Antibody substitutions against the RRM domain of RNA-binding protein 12

The target, an RRM domain of RNA-binding protein 12 from Pongo abelii: LYVSVHGMPFSAMENDVRDFFHGLRVDAVHLLKDHVGRNNGNGLVKFLSPQDTFEALKRNRMLMIQRYVEVSPATE

The starting antibody Fv: VH: QVQLVQSGAEVKKPGASVKVSCKAFGYTSTFYGIHWVRQAPGQGLEWVGWIDMDEGDTNYAQKFQGRVTMTRDTSISTAYMELSRLRSDDTAVYYCARTRGLLPALLIWGQGTMVTVSS VL: DIQMTQSPSSVSASVGDRVTIACRASESINIYLNWYQQRPGKAPQLLIYAASNLESGVPSRFSGSGSGTDFTLTINSLQPEDFATYYCQQFKTRRFTFGGGTKLEIK

Folding the sequences together gives this model.
Amino acid sequence: LYVSVHGMPFSAMENDVRDFFHGLRVDAVHLLKDHVGRNNGNGLVKFLSPQDTFEALKRNRMLMIQRYVEVSPATE
Amino acid sequence: QVQLVQSGAEVKKPGASVKVSCKAFGYTSTFYGIHWVRQAPGQGLEWVGWIDMDEGDTNYAQKFQGRVTMTRDTSISTAYMELSRLRSDDTAVYYCARTRGLLPALLIWGQGTMVTVSS
Amino acid sequence: DIQMTQSPSSVSASVGDRVTIACRASESINIYLNWYQQRPGKAPQLLIYAASNLESGVPSRFSGSGSGTDFTLTINSLQPEDFATYYCQQFKTRRFTFGGGTKLEIK
């Protein structure tokens, strides 16, 4: 099961995302790119269980640096 | 290893201003911010504000709005905090600190700068 | 701004004791709370981030728990180096606030 993550700093890397979801079992992190191949602040994160996904959604609007990060259900 | 090294102690009279510097060593990116935290003698920690080293955006505690200015010089990896219209109760150790990666937890701290405001 | 209230303001304990320090937020802060240790004359050091996550290099006798408004830091089997002042700090909002601190003294 996936969640969408929006509003991350462009400098965010996979381990920053895993740290944001610390304590949850992250299966995969997909950092989305702009048309020139740079991170665009959005991502998709897959968890090992629905319970992990439920807990991940609670981190909606948690800060990375001084940016509020949006976490929402993903459909694909 | 990342280190933050601050400028030396300052003694000021009421009504003056003080500017404290915080130089960062041992990293390769400007996509970080510097927080400022102060501690009066025998007292607790008080967050003063934050500056984005890349774009220069700032965010100050309400108490310090209008009296604090945070700036940076990216060419020498240095952040500054200037506090104006000093009062005796501004006497404190002023720390700069950097977060644990992008998570807002203050991991790396400078050694502190004592600012004494007395007549 | 979100106020953070720590209790007790000080505690006396012996080496080997278990100590619990409380931190209460004036509104829900989810898990967005950090704990710091400050030894006399030193800068603070991060112990626990996001309520319950132990920072690398911090001894396992430290643990954090809580969510919402009520949080605890627990030190199992106190060691001599644990006598220090402990601070909580919220990061729910961009304007961070610290608790007033809890001084842990040797009995």

The site spans helix residues Asp16, Asp19, Phe20, Lys58 and Arg59, strand residues Arg61 to Met64 and Tyr68, and loop residues Ser11, Ala12, His22, Gly23, Asn60, Ile65 and Gln66. Antibody residues are marked HC (heavy chain) or LC (light chain), and unmarked residues belong to the target. Numbering runs sequentially along each chain.

All structures and binding outcomes here are computer predictions, not measurements. Each mutant is made from, and compared with, the reference: the best design so far, initially the starting Fv.

1. Q: LC Tyr32, in CDR-L1, hydrogen-bonds to the Lys58 backbone and rests on Met62. What does LC Y32F do?

A: The mutant is more likely to bind, by the model, and becomes the reference. The ring keeps Met62 and adds Arg59 and Arg61. Elsewhere, HC Leu103 reaches Phe20 and LC Arg94 reaches Leu63, while LC Asn53 loses its hydrogen bond to His22. Removing the hydroxyl probably lets the ring settle against the nonpolar stretches of the target's side chains.

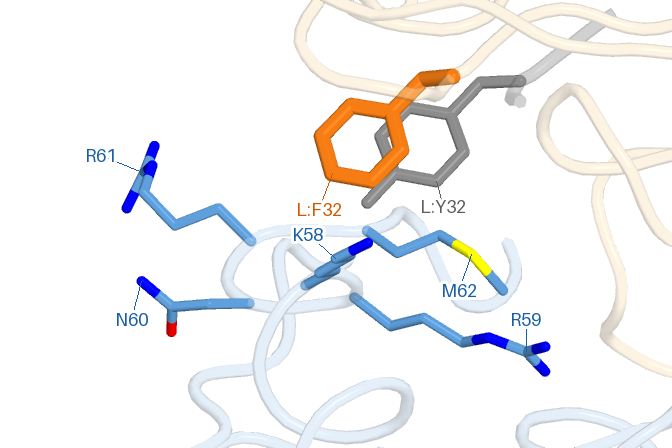
LC Y32F, with the old side chain gray, the new one orange, and target residues Lys58 to Met62 blue. Only one of the repeated predictions is pictured each time, with dashes for its possible hydrogen bonds; the description keeps to bonds found in a majority of the models.

2. Q: LC Arg94, in CDR-L3, lies against Leu63, Gln66 and Tyr68 and hydrogen-bonds to the Gln66 backbone. How does LC R94F fare?

A: It ranks worse. Phenylalanine touches Leu63, Ile65 and Gln66 but gives up Tyr68 and the hydrogen bond. Nonpolar contact alone seems a poor replacement for a side chain that can bond to the backbone.

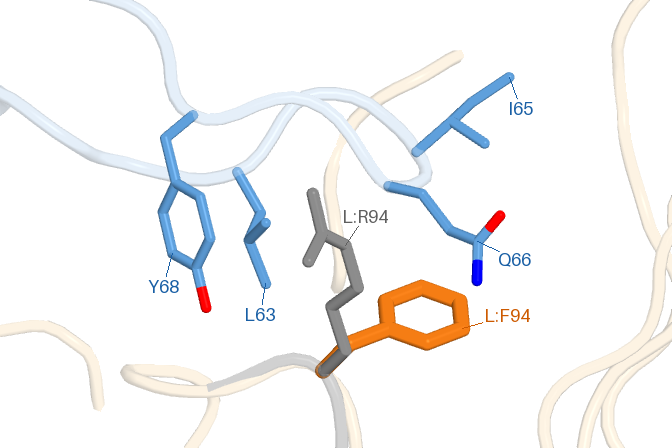
LC R94F beside Leu63, Ile65, Gln66 and Tyr68.

3. Q: HC Arg100, in CDR-H3, forms a salt bridge with Asp19 and touches His22. What follows from HC R100N?

A: This substitution is expected to reduce affinity. Asparagine finds no lasting partner, HC Leu102 loses Ala12 and its backbone hydrogen bond with Ile65, and HC Leu103 leaves Asp19. Although HC Asp54 gains a bond to Ser11, a short, neutral residue may hold CDR-H3 less well against the acidic helix.

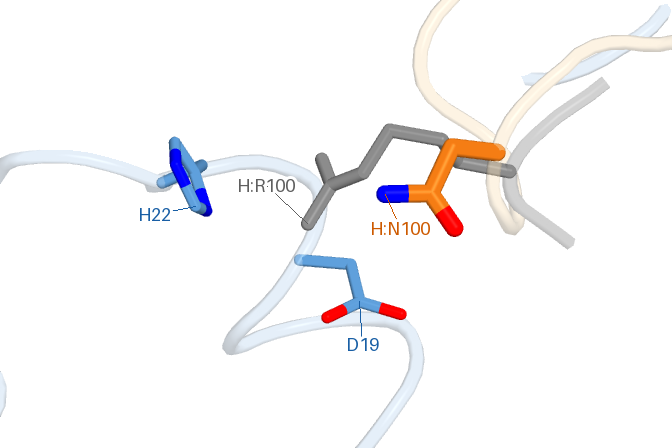
HC R100N with Asp19 and His22.

4. Q: LC R94Q puts a neutral amide in place of the arginine that meets Leu63, Gln66 and Tyr68. What happens?

A: The ranking hardly moves, and the reference stays. Glutamine still bonds to the Gln66 backbone and touches Gln66 and Tyr68, though HC Phe31 slips off Ser11. This suggests that hydrogen bonding matters more than charge here.

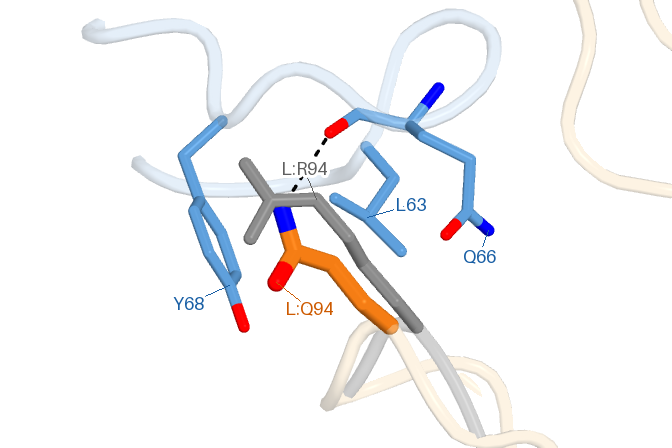
LC R94Q near Leu63, Gln66 and Tyr68.

5. Q: LC Asn53, in CDR-L2, hydrogen-bonds to Arg59, while LC Thr93, in CDR-L3, grazes Leu63 and Tyr68. What comes of pairing LC N53E with LC T93L?

A: By the model, the mutant is less likely to bind. Glutamate forms a salt bridge with Arg59, leucine remains peripheral, and the LC Lys92 backbone bonds to Tyr68. However, HC Arg100 loses its bridge to Asp19 and HC Leu102 loses Ala12. The losses may outweigh the gains, but neither substitution can be singled out.

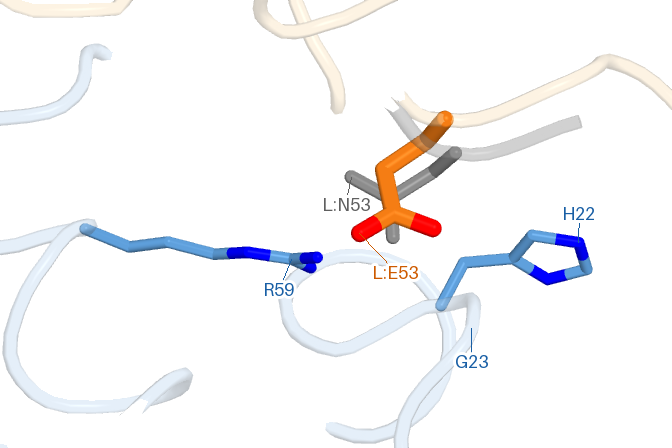
LC N53E with His22, Gly23 and Arg59.

6. Q: LC Phe91, in CDR-L3, sits against Met62. What is the effect of LC F91S?

A: Predicted binding is about the same, so the reference is kept. Serine only brushes Leu63, and heavy-chain contacts with Ser11, Ala12 and Asp19 thin out. Meanwhile HC Pro104 picks up Met62, and HC Tyr32 engages Asp16 and Ile65, which may compensate for the missing ring.

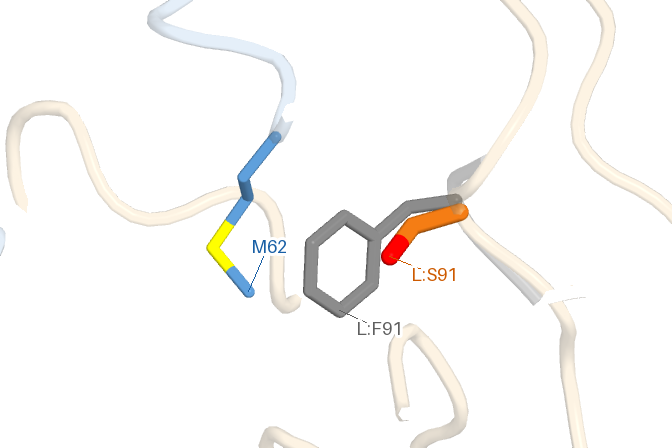
LC F91S alongside Met62.

7. Q: HC Tyr32, in CDR-H1, makes only glancing contact with Ile65. How does HC Y32D compare?

A: It ranks about level with the reference and is not adopted. Aspartate sits more fully against Ile65, while LC Arg94 loses Leu63. The aromatic ring apparently contributes little here.

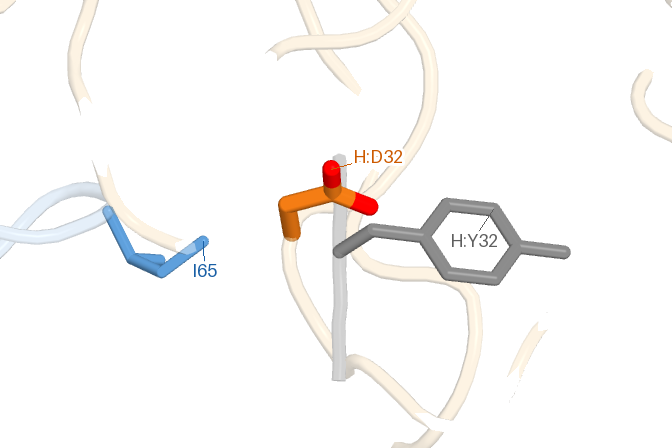
HC Y32D next to Ile65.

8. Q: HC R100Y replaces the arginine that pairs with Asp19 and leans on His22. What does the model predict?

A: The mutant ranks worse. Tyrosine touches both residues but cannot form a salt bridge. As with asparagine, HC Leu102 loses Ala12 and its backbone bond with Ile65, and HC Leu103 loses Asp19. Bulk without positive charge seems insufficient.

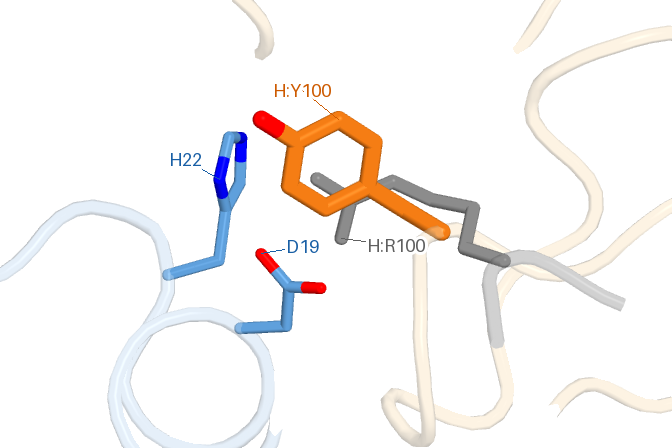
HC R100Y beside Asp19 and His22.

9. Q: And if HC R100K turns that same partner of Asp19 and His22 into lysine?

A: Expected affinity is essentially unchanged, and arginine stays. Lysine has no persistent target contact and LC Arg94 loses Leu63, yet the neighboring CDR-H3 contacts survive. Taken with asparagine and tyrosine, this suggests that positive charge near the acidic helix matters more than a particular salt bridge.

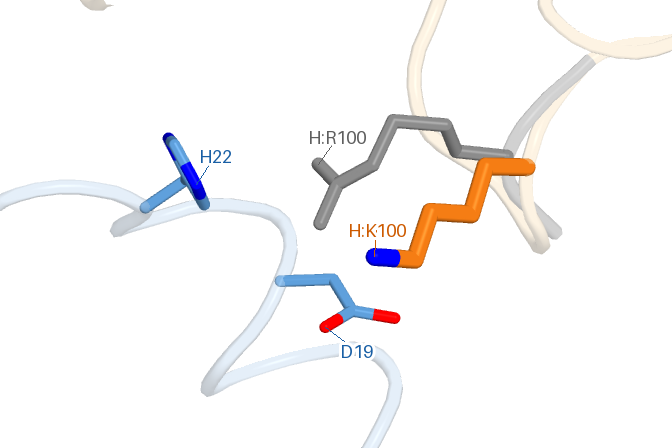
HC R100K shown with Asp19 and His22.

10. Q: HC Pro104, in CDR-H3, touches Leu63, and LC Phe32 lies on Arg59, Arg61 and Met62. What do HC P104Y and LC F32E do together?

A: The mutant is far less likely to bind, by the model. It cannot be placed reliably on the target, so no contacts explain the result. Replacing proline could distort or crowd the loop, and glutamate could be unwelcome beside Met62, but their effects cannot be separated.

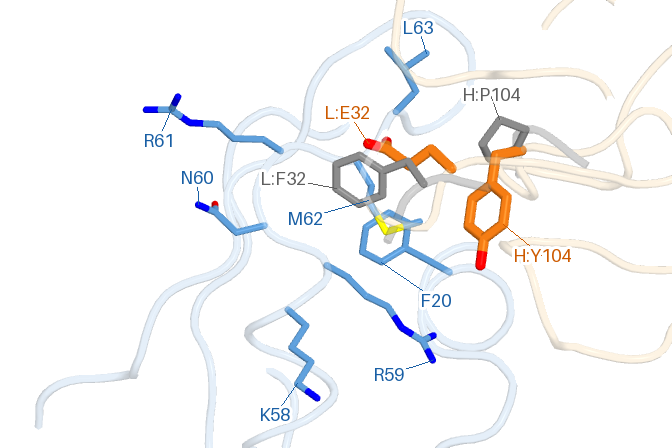
LC F32E and HC P104Y with Phe20 and Lys58 to Leu63.

11. Q: HC Phe31, in CDR-H1, rests on Ser11. Where does HC F31L rank?

A: It ranks better and becomes the reference. Leucine reaches Ala12, Asp16 and Ile65, HC Asp54 bonds to Ser11, HC Leu102 gains Phe20, and HC Pro104 gains Met62. The HC Arg100 salt bridge disappears, as do the HC Leu102 contact with Ala12 and its backbone bond with Ile65. The smaller, branched side chain probably fits between the target's loops and helix, allowing repacking that outweighs those losses.

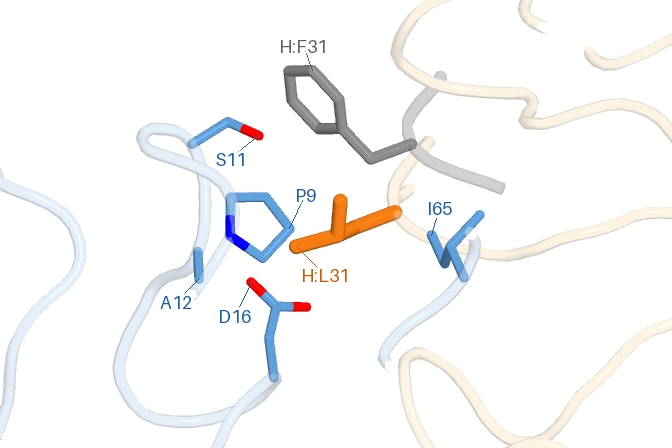
HC F31L among Pro9, Ser11, Ala12, Asp16 and Ile65.

12. Q: HC Asn59, in CDR-H2, hydrogen-bonds to Gln66. What results from HC N59V?

A: Reduced affinity is expected. Valine makes no stable contact, HC Leu31 loses Ala12, HC Asp52 loses Ile65, and HC Asp54 loses its bond to Ser11. Valine cannot hydrogen-bond through its side chain, which may loosen this edge of the interface.

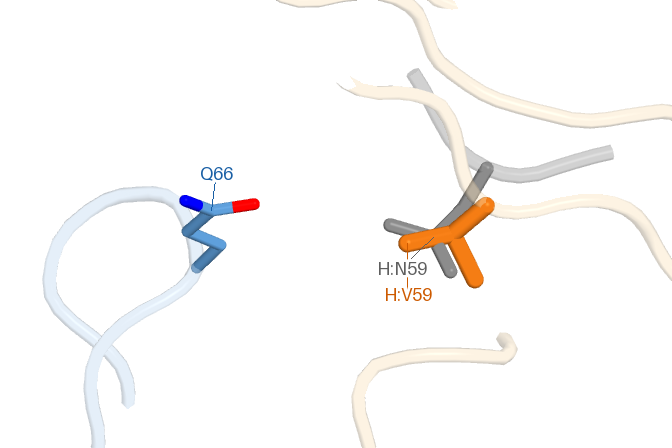
HC N59V with Gln66.

13. Q: HC Tyr32 still only skims Ile65. How does HC Y32P turn out?

A: It ranks worse. Proline meets Ile65 and the CDR-H3 contacts lost in mutant 11 return, but HC Leu31 leaves Ala12 and Asp16, and HC Asp52 leaves Ile65. Since aspartate is tolerated here in the earlier reference, the likely cause is proline's constrained backbone displacing the adjacent leucine.

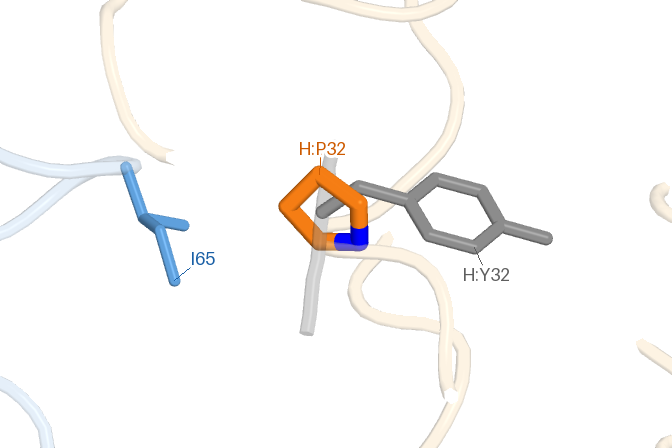
HC Y32P near Ile65, with the old binder superimposed on the new pose.

14. Q: LC Ile31, in CDR-L1, touches Lys58, while LC Arg94 contacts Leu63, Gln66 and Tyr68. What about LC I31L with LC R94Y?

A: The model rates this mutant less likely to bind. Leucine keeps Lys58, whereas tyrosine retains only Gln66, without the bond to its backbone, and HC Asp57 loses Gln66. The resemblance to LC R94F points toward the aromatic ring, although this pair does not isolate it.

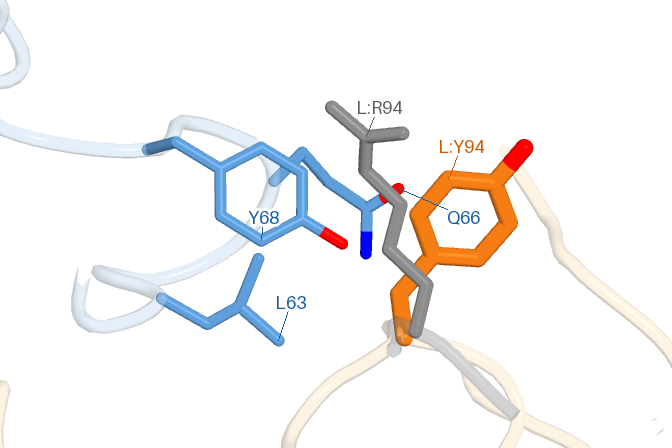
LC R94Y beside Leu63, Gln66 and Tyr68.

15. Q: With HC Leu31 now present, LC Arg94 still bonds to the Gln66 backbone and touches Leu63 and Tyr68. What does LC R94Q do in this setting?

A: Predicted binding again holds steady, and the reference is retained. Glutamine keeps Leu63 and the backbone bond but no longer packs against Gln66 or Tyr68. Both glutamine mutants preserve that bond and both aromatic mutants lack it, making it the probable requirement.

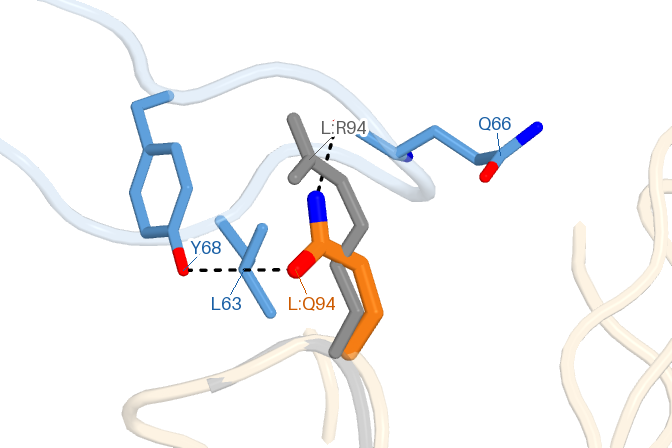
LC R94Q with Leu63, Gln66 and Tyr68.

16. Q: HC Leu102, in CDR-H3, nestles among Asp16, Phe20, Met64 and Ile65, and LC Phe32 covers Arg61 and Met62. How do HC L102I and LC F32L fare together?

A: The pair is expected to reduce affinity. Isoleucine keeps its predecessor's partners and, like HC Leu103, adds Asp19, but LC Leu32 holds only Met62. LC Tyr49 loses its bond to the His22 backbone, and the backbone bond to Tyr68 passes from LC Lys92 to LC Arg94. Reduced light-chain coverage is a plausible cause, though either substitution could be responsible.

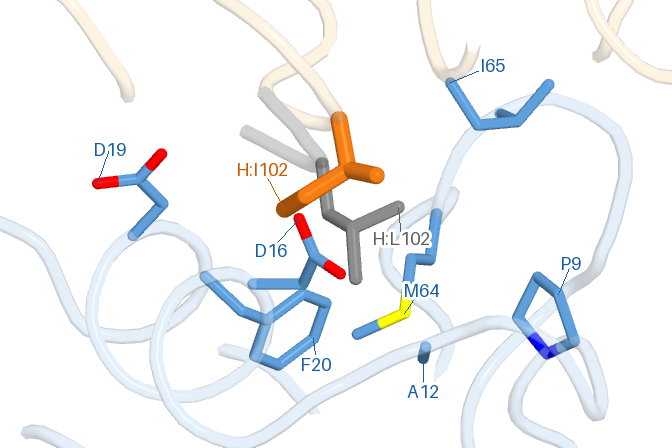
HC L102I amid Asp16, Asp19, Phe20, Met64 and Ile65.

17. Q: HC Gly33, in CDR-H1, scarcely reaches Ile65, while HC Asp52, in CDR-H2, presses against it. What follows from HC G33T with HC D52S?

A: Together they are expected to enhance affinity, and both enter the reference. Threonine now lies against Ile65 and serine only grazes it, while HC Asp54 loses its bond to Ser11 and LC Arg94 loses Leu63. Threonine's methyl group may suit isoleucine better than a carboxylate does, but the credit belongs to the pair.

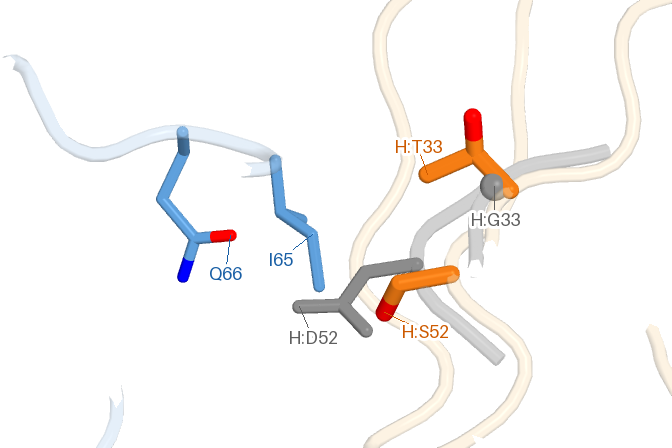
HC G33T and HC D52S near Ile65 and Gln66.

Mutant 17 is the best design overall. It carries LC Y32F, HC F31L, HC G33T and HC D52S, ranks far better than the start, and has a confidently predicted interface.

Its sequence: VH: QVQLVQSGAEVKKPGASVKVSCKAFGYTSTLYTIHWVRQAPGQGLEWVGWISMDEGDTNYAQKFQGRVTMTRDTSISTAYMELSRLRSDDTAVYYCARTRGLLPALLIWGQGTMVTVSS VL: DIQMTQSPSSVSASVGDRVTIACRASESINIFLNWYQQRPGKAPQLLIYAASNLESGVPSRFSGSGSGTDFTLTINSLQPEDFATYYCQQFKTRRFTFGGGTKLEIK

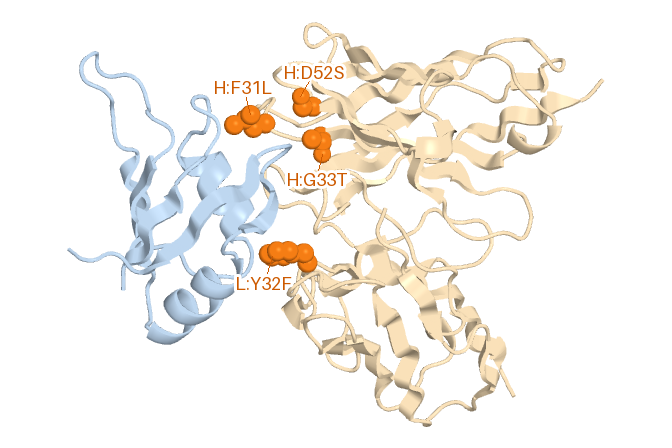
The whole final complex, with the target pale blue, the antibody pale orange, and side chains that differ from the start as orange spheres.

The predictions favor a binder that covers the target's nonpolar surface, Phe20 and Met62 to Ile65, with well-fitted side chains. HC Leu102, HC Leu103 and HC Pro104 occupy the center. On one flank, leucine is preferred to phenylalanine at HC 31, near Ala12 and Asp16, and the uncharged pair HC Thr33 and HC Ser52 suits Ile65. On the other, phenylalanine is preferred to tyrosine at LC 32, against Arg61 and Met62.

Around that core, they favor polar residues: arginine or lysine at HC 100 near Asp19, and arginine or glutamine at LC 94 to bond with the Gln66 backbone. Asparagine is preferred to valine at HC 59, although HC Asp57 supplies the heavy chain's hydrogen bond to Gln66 in the final model. The rings at LC 91 and HC 32 appear dispensable where tested.

The predictions disfavor aromatics at LC 94, neutral replacements at HC 100 and proline at HC 32. They also count against LC N53E with LC T93L, HC L102I with LC F32L, and especially HC P104Y with LC F32E, each judged only as a pair. Overall fit appears to matter more on this surface than any single salt bridge.